The target was a lysozyme from Gammaproteobacteria, and the binder was a nanobody of 115 residues, numbered sequentially along its chain.

Target sequence: MQISEKGLKKLKIYEGCSLTAYLCPARVWTIGYGHTRGVKPGDAITDEQATQFLLEDLAPVYLTIESNVKVPLTQGQFDALCSFIFNCGAGAFVRSTLLKKLNACDYKGAANEFMRWNQAGGRILPGLDARRASERTMFLS

Starting nanobody: EVQLVESGGGLVQAGESLRLSCAASGSIGRIIEMGWYRQPPGKQREGVAAITDEGFAGYAESVKGRFAISKANAKNTVYLQMNSLRPEDTAVYYCKVLIGRKSYWGQGTQVTVSS

Computed backbone of the complex, before any changes:
Amino acid sequence: MQISEKGLKKLKIYEGCSLTAYLCPARVWTIGYGHTRGVKPGDAITDEQATQFLLEDLAPVYLTIESNVKVPLTQGQFDALCSFIFNCGAGAFVRSTLLKKLNACDYKGAANEFMRWNQAGGRILPGLDARRASERTMFLS
Amino acid sequence: EVQLVESGGGLVQAGESLRLSCAASGSIGRIIEMGWYRQPPGKQREGVAAITDEGFAGYAESVKGRFAISKANAKNTVYLQMNSLRPEDTAVYYCKVLIGRKSYWGQGTQVTVSS
């Protein structure tokens, strides 16, 4: 299963795009939709290349879902998990109560777990809170 | 170039309300998110509220149920309705707009809540 075009469009919005290389807050050279592998100062890419990097960076996300989710997923549920894992990381997902509830066929409970992932540095970030709400809606669609 | 203009700050009594607004102008691409941050006296800047392009809102725990964020897309304007204000809400409030991966900040507007 792979992200839908609708899901990919939403993920692009959440992540934002830079067609020229920049240094992220963690001092890692970054380009496109958060792509870091092989990026050097002064690199520039096209919109098409940025999309290709995003699709490549989603392959590990698909593997994480396939390896850990033991229940059927709708396309909306899959897309929401892609967005969540892309942002929060595979390790966080695998250890999450979201995954535990999902694998117990508690889809509604799993959907509500998105809302708990709204913090950085021990503080709720309103932007993450808003993104989690959007992902929850996508999961329930 | 993107310009952000905040308005609506001032001095109010505890329990009263204020409405902040922030208008974005200039060479505006697609706005991904609009929001409000605040810096209380002697403290670090903290997030208050954010709203996505699709209209999903998020809030800091300390303001949930008291503050409401909204936007007017045709005017590239974000609003913060602040009800039941407390002295702890005293801060400089900053508008923030995210376009692509760049954040743009307003100059700030002072909100002072007296007891």

The site comprised two helical stretches of the lysozyme, K10 to E15 and P126 to T137, together with neighbouring loops and the strand residue Y22. At the outset, the nanobody's CDR1 lay against target I13, its CDR2 spanned K10 and the second stretch, and its CDR3 reached E15, G16, C17 and Y22. All structures and all statements about binding came from computation rather than measurement. Each mutant was compared with the parent sequence, meaning the best design up to that point.

## Mutant 1: R30G and R101K

Under R30G and R101K, the predicted affinity rose, and both were carried forward. In CDR1, G30 gave up the arginine's packing against target I13. In CDR3, K101 kept a hydrogen bond to the backbone of target E15 and still rested on G16 and Y22, but lost the E15 salt bridge, the hydrogen bonds to G16 and Y22, and the contact with C17. These losses did not explain the gain, and neither substitution could be credited alone.

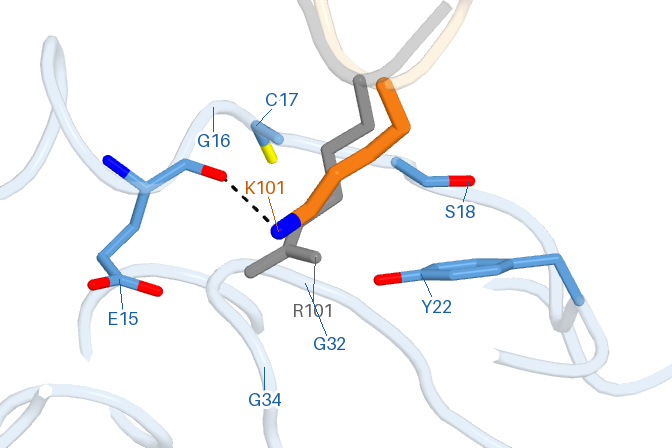
R101K beside target E15, G16, C17 and Y22, with the old side chain in gray, the new one in orange and target residues in blue. Here and below, any dashes link polar atoms that lie close in one sampled model; the text goes by what most predictions agree on, which may be fewer bonds.

## Mutant 2: A57L

With A57L, the nanobody was predicted to bind far less tightly, and the parent sequence was kept. A57 in CDR2 had only grazed target A130, and the leucine mutant could not be placed reliably on the lysozyme. A larger side chain may have disturbed the seating of the loop.

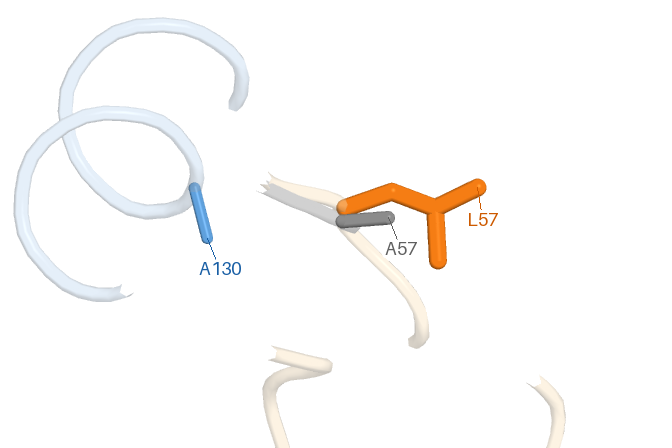
A57L beside target A130.

## Mutant 3: I32V

The I32V mutant was expected to bind more tightly than the parent sequence, which it replaced. The isoleucine in CDR1 had leaned on target I13, whereas the valine met Y14. Valine is likewise branched and hydrophobic but one carbon smaller, which plausibly gave a better fit against the aromatic ring.

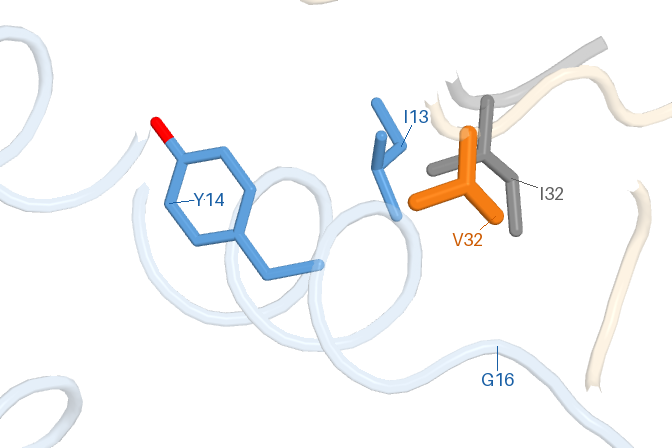
I32V near target I13, Y14 and G16.

## Mutant 4: E54D

Under E54D, the computed affinity moved upward, and the aspartate was retained. E54 in CDR2 had both packed against target K10 and formed a salt bridge with it, while D54 kept only the salt bridge. The charge pair may have been cheaper to form with a shorter, less flexible side chain.

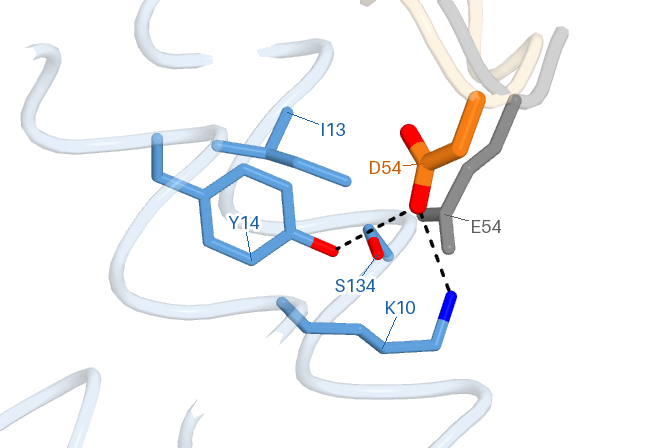
E54D among target K10, I13, Y14 and S134.

## Mutant 5: T52E and D54N

With T52E and D54N, modelled binding was much weaker, and the pair was discarded. In the parent's CDR2, T52 had rested on target A130 and D54 had paired with K10, but the mutant gave no dependable complex. Either removing the charge at 54 or introducing a longer, charged residue at 52 could have been responsible.

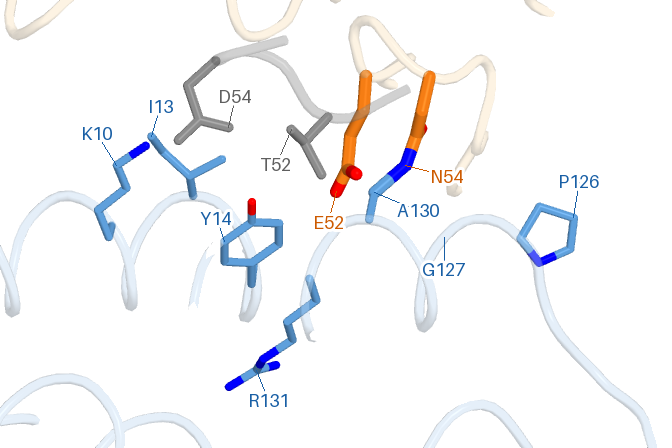
T52E and D54N near target K10, Y14 and A130.

## Mutant 6: A57V, G58A and G100P

The mutant combining A57V, G58A and G100P was predicted to bind far less tightly than the parent sequence and was set aside. All three original residues had made only glancing contact: A57 with target A130 and A133, G58 with P126, D129 and A130, and G100 in CDR3 with E15, G16 and C17. No trustworthy binding geometry emerged for the mutant. Added bulk and lost glycine flexibility were both possible causes.

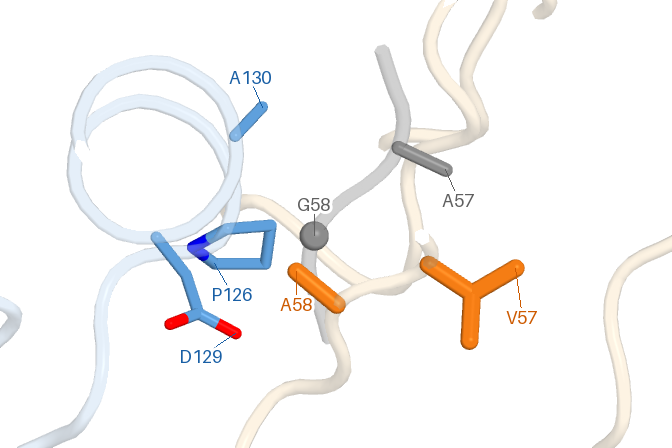
G58A and A57V beside target P126, D129 and A130.

## Mutant 7: F56N

Under F56N, the predicted affinity fell sharply, so the phenylalanine stayed. Its ring in CDR2 had covered target A133, S134 and T137, whereas the asparagine reached only A133 and S134. Binder D54 gained a hydrogen bond to target S134, without making up the loss. This face of the helix seemed to favor a broad nonpolar partner over a small polar one.

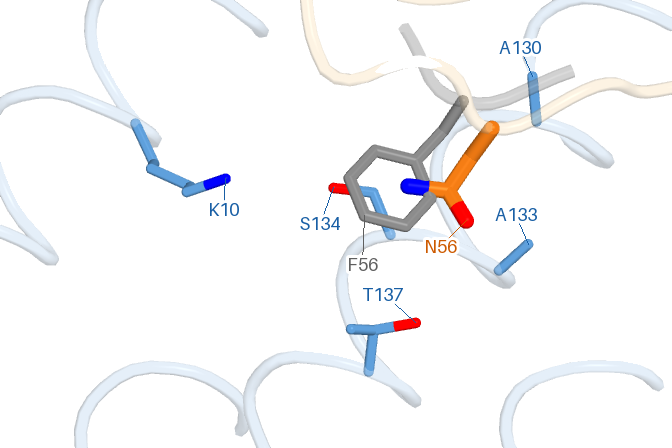
F56N against target A133, S134 and T137.

## Mutant 8: T52E and D54E

With T52E and D54E, the nanobody bound less tightly in the prediction, and neither was adopted. E52 exchanged the threonine's contact with target A130 for a salt bridge to K10, plus packing and a hydrogen bond with Y14. E54 kept the K10 salt bridge and packed against that lysine, and binder D53 now met target I13. The added contacts did not account for the decline. It was nevertheless milder than in mutant 5, which differed only in having asparagine at 54, suggesting that a negative charge there mattered.

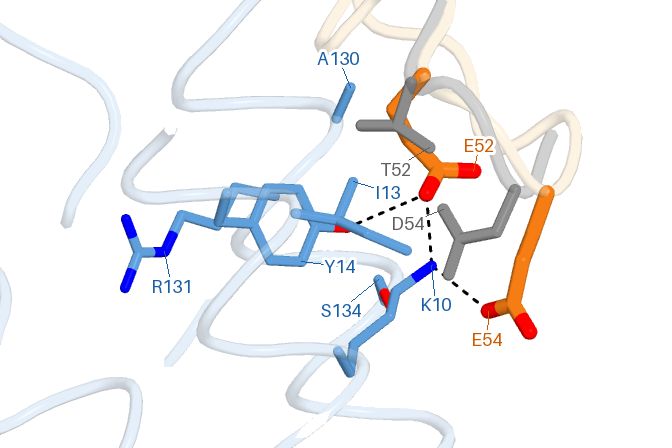
T52E and D54E among target K10, I13, Y14 and A130.

## Mutant 9: V32W and A57W

The mutant carrying V32W and A57W was expected to bind much more weakly than the parent sequence, which remained in place. V32 had packed against target Y14, and A57 had brushed A130 and A133. With both tryptophans, the nanobody's placement became uncertain. Crowding was a reasonable inference, though it could not be assigned to either position.

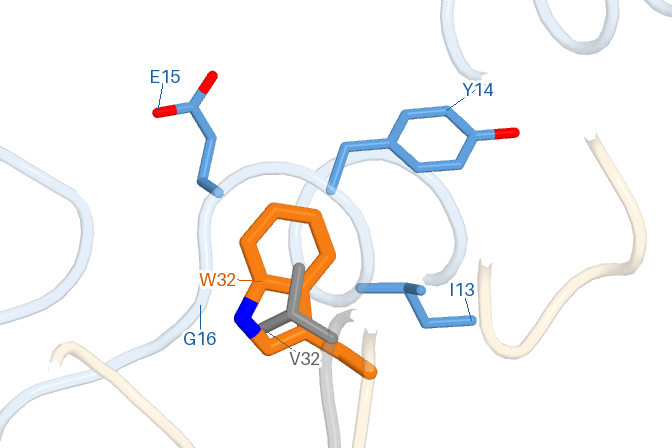
V32W laid onto the parent's pose, near target I13, Y14, E15 and G16.

## Mutant 10: E33D

Under E33D, the modelled affinity increased, and the substitution entered the parent sequence. This CDR1 residue made only marginal contact with target G127 before and after. Elsewhere, however, binder T52 and D54 both gained packing against target Y14, so the shorter acid may have helped indirectly by letting CDR2 settle against the tyrosine.

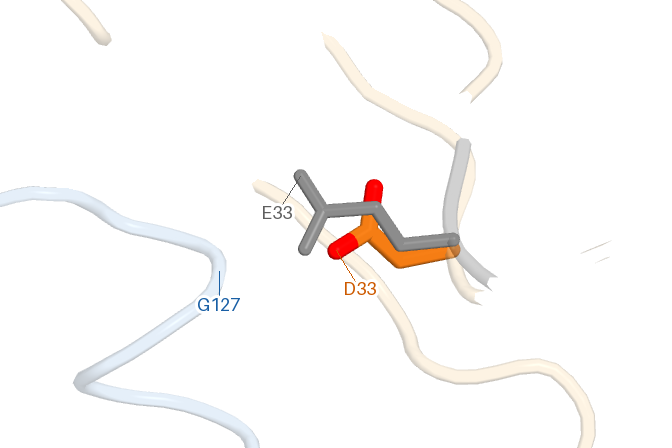
E33D beside target G127.

## Mutant 11: G58A

With G58A alone, predicted binding was far weaker, and the glycine was kept. G58 had skimmed target P126, D129 and A130, whereas the alanine mutant had no well-defined position on the target. Since only a methyl group had been added, the parent's fit probably depended on the close approach or backbone conformation that glycine permits.

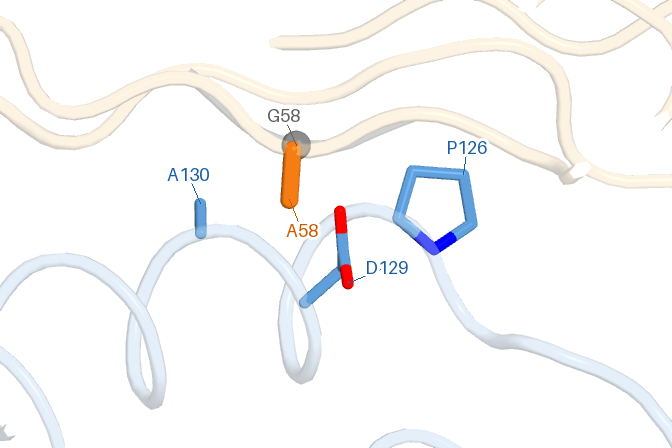
G58A laid onto the parent's pose, near target P126, D129 and A130.

## Mutant 12: I28L, G29S and L98K

The mutant bearing I28L, G29S and L98K was predicted to bind more tightly than the parent sequence, and all three were carried forward. Positions 28 and 29 in CDR1 and 98 in CDR3 had no persistent contact with the target in either design. The contacts therefore offered no explanation, although an effect on loop shape was conceivable.

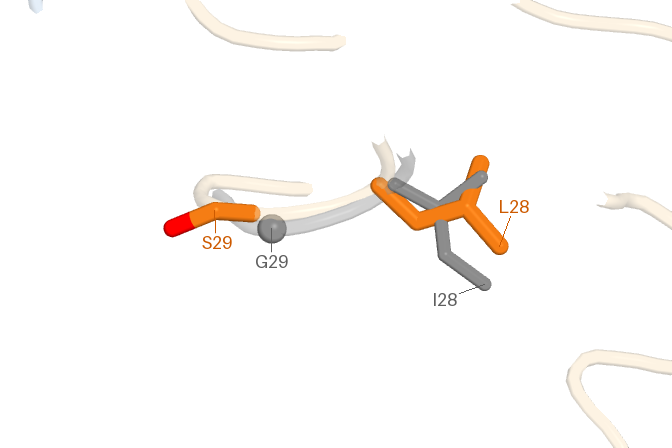
I28L and G29S, with no target residue close enough to be drawn.

## Mutant 13: G58W and Y59N

Under G58W and Y59N, the computed affinity dropped steeply, and both were rejected. The tryptophan packed against target P126, D129 and A130, which the glycine had scarcely reached. N59, however, made no lasting contact, whereas Y59 had formed a backbone hydrogen bond to target D129. Bulk at 58 may have displaced the neighbouring backbone, but the tyrosine's replacement could also have contributed.

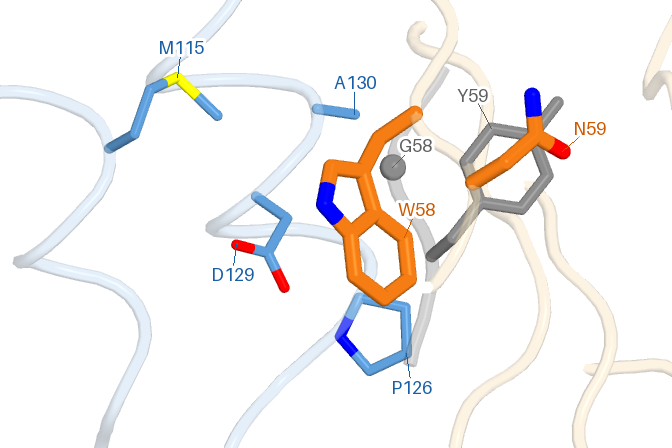
G58W and Y59N near target M115, P126, D129 and A130.

## Mutant 14: F56V, A57Y and G58A

With F56V, A57Y and G58A, the nanobody was modelled to bind far less tightly, leaving the parent sequence unchanged. F56 had covered target S134 and T137, while V56 met A130, A133 and S134. Y57 kept only the faint contact with A130, and A58 pressed on D129 and A130. Binder Y37 gained contact with target P126, but the backbone hydrogen bond from Y59 to D129 disappeared. Its loss with the tyrosine still present suggested that CDR2 had shifted along the helix.

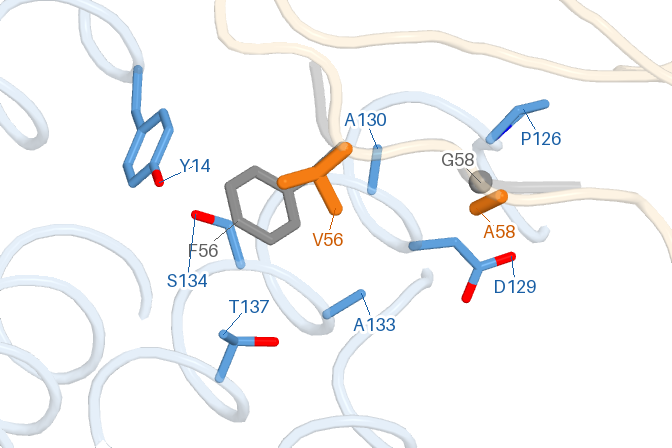
F56V and G58A along target D129, A130, A133, S134 and T137.

## Mutant 15: G100E

The G100E mutant was expected to bind less tightly than the parent sequence and was not retained. The CDR3 glycine had lightly touched target E15, G16 and C17, whereas the glutamate packed against C17 and hydrogen bonded to its backbone. Meanwhile, binder T52 lost contact with target Y14, and binder D54 lost its packing on I13 and its hydrogen bond to Y14. The local gain apparently came at the expense of CDR2.

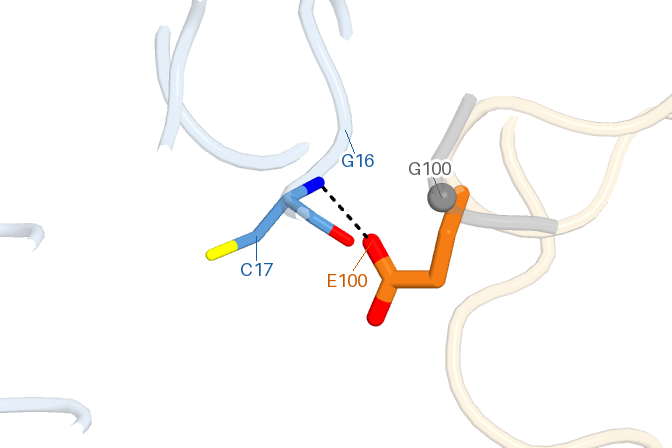
G100E beside target G16 and C17.

## Mutant 16: G30R and V32E

Under G30R and V32E, the predicted affinity moved far downward, and the pair was dropped. G30 had made no stable contact and V32 had rested on target Y14, but no reliable complex was obtained for the mutant. Because the starting design had accommodated R30, the charge at the nonpolar position 32 was the likelier cause, although it was not tested alone.

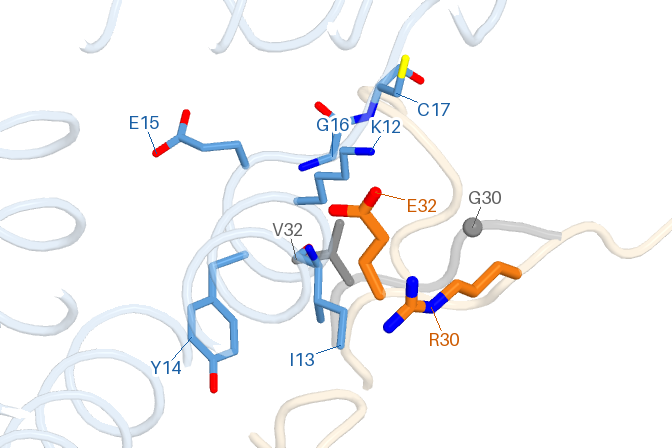
V32E and G30R laid onto the parent's pose, near target K12, I13, Y14 and E15.

## The resulting design

The best design overall was mutant 12, whose predicted binding was far stronger than that of the starting nanobody. It carried I28L, G29S, R30G, I32V, E33D, E54D, L98K and R101K.

Final sequence: EVQLVESGGGLVQAGESLRLSCAASGSLSGIVDMGWYRQPPGKQREGVAAITDDGFAGYAESVKGRFAISKANAKNTVYLQMNSLRPEDTAVYYCKVKIGKKSYWGQGTQVTVSS

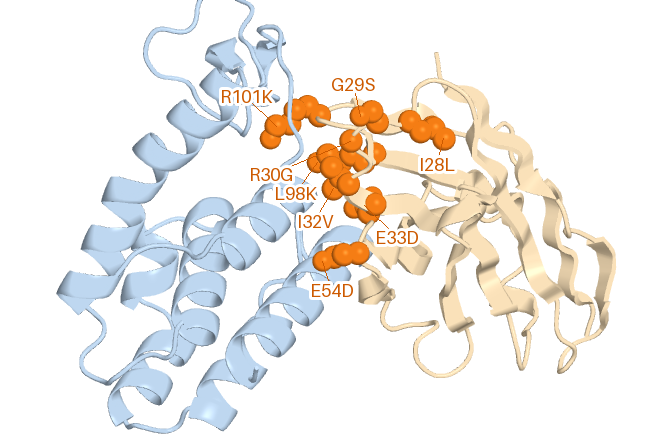
The final complex, with the target in pale blue, the binder in pale orange and the side chains that differed from the start as orange spheres.

In this confidently modelled interface, CDR2 supplied most of the contacting residues. The predictions favored compact side chains around target Y14: a small hydrophobic valine at 32, threonine at 52, and a short acid at 54 that also paired with target K10. Along the second helical stretch, they favored an aromatic ring at 56 over target S134 and T137, with alanine at 57, glycine at 58 and the backbone hydrogen bond from Y59 to target D129 intact. Binder K101 supplied a positive charge, forming a salt bridge with target E15 in the final complex and lying against G16, Y22 and Y33. Binder A50 rested on target P126 and framework E46 paired with target R123, although neither position was varied.

The predictions disfavored enlarging 57 or 58, shrinking 56 and placing glutamate at 100. From combined substitutions only, they also argued against bulk or charge at 32, glutamate at 52 and a neutral residue at 54. New contacts alone were a poor guide to predicted affinity, which was better served by modest shortening at 32, 33 and 54 that preserved each side chain's chemistry.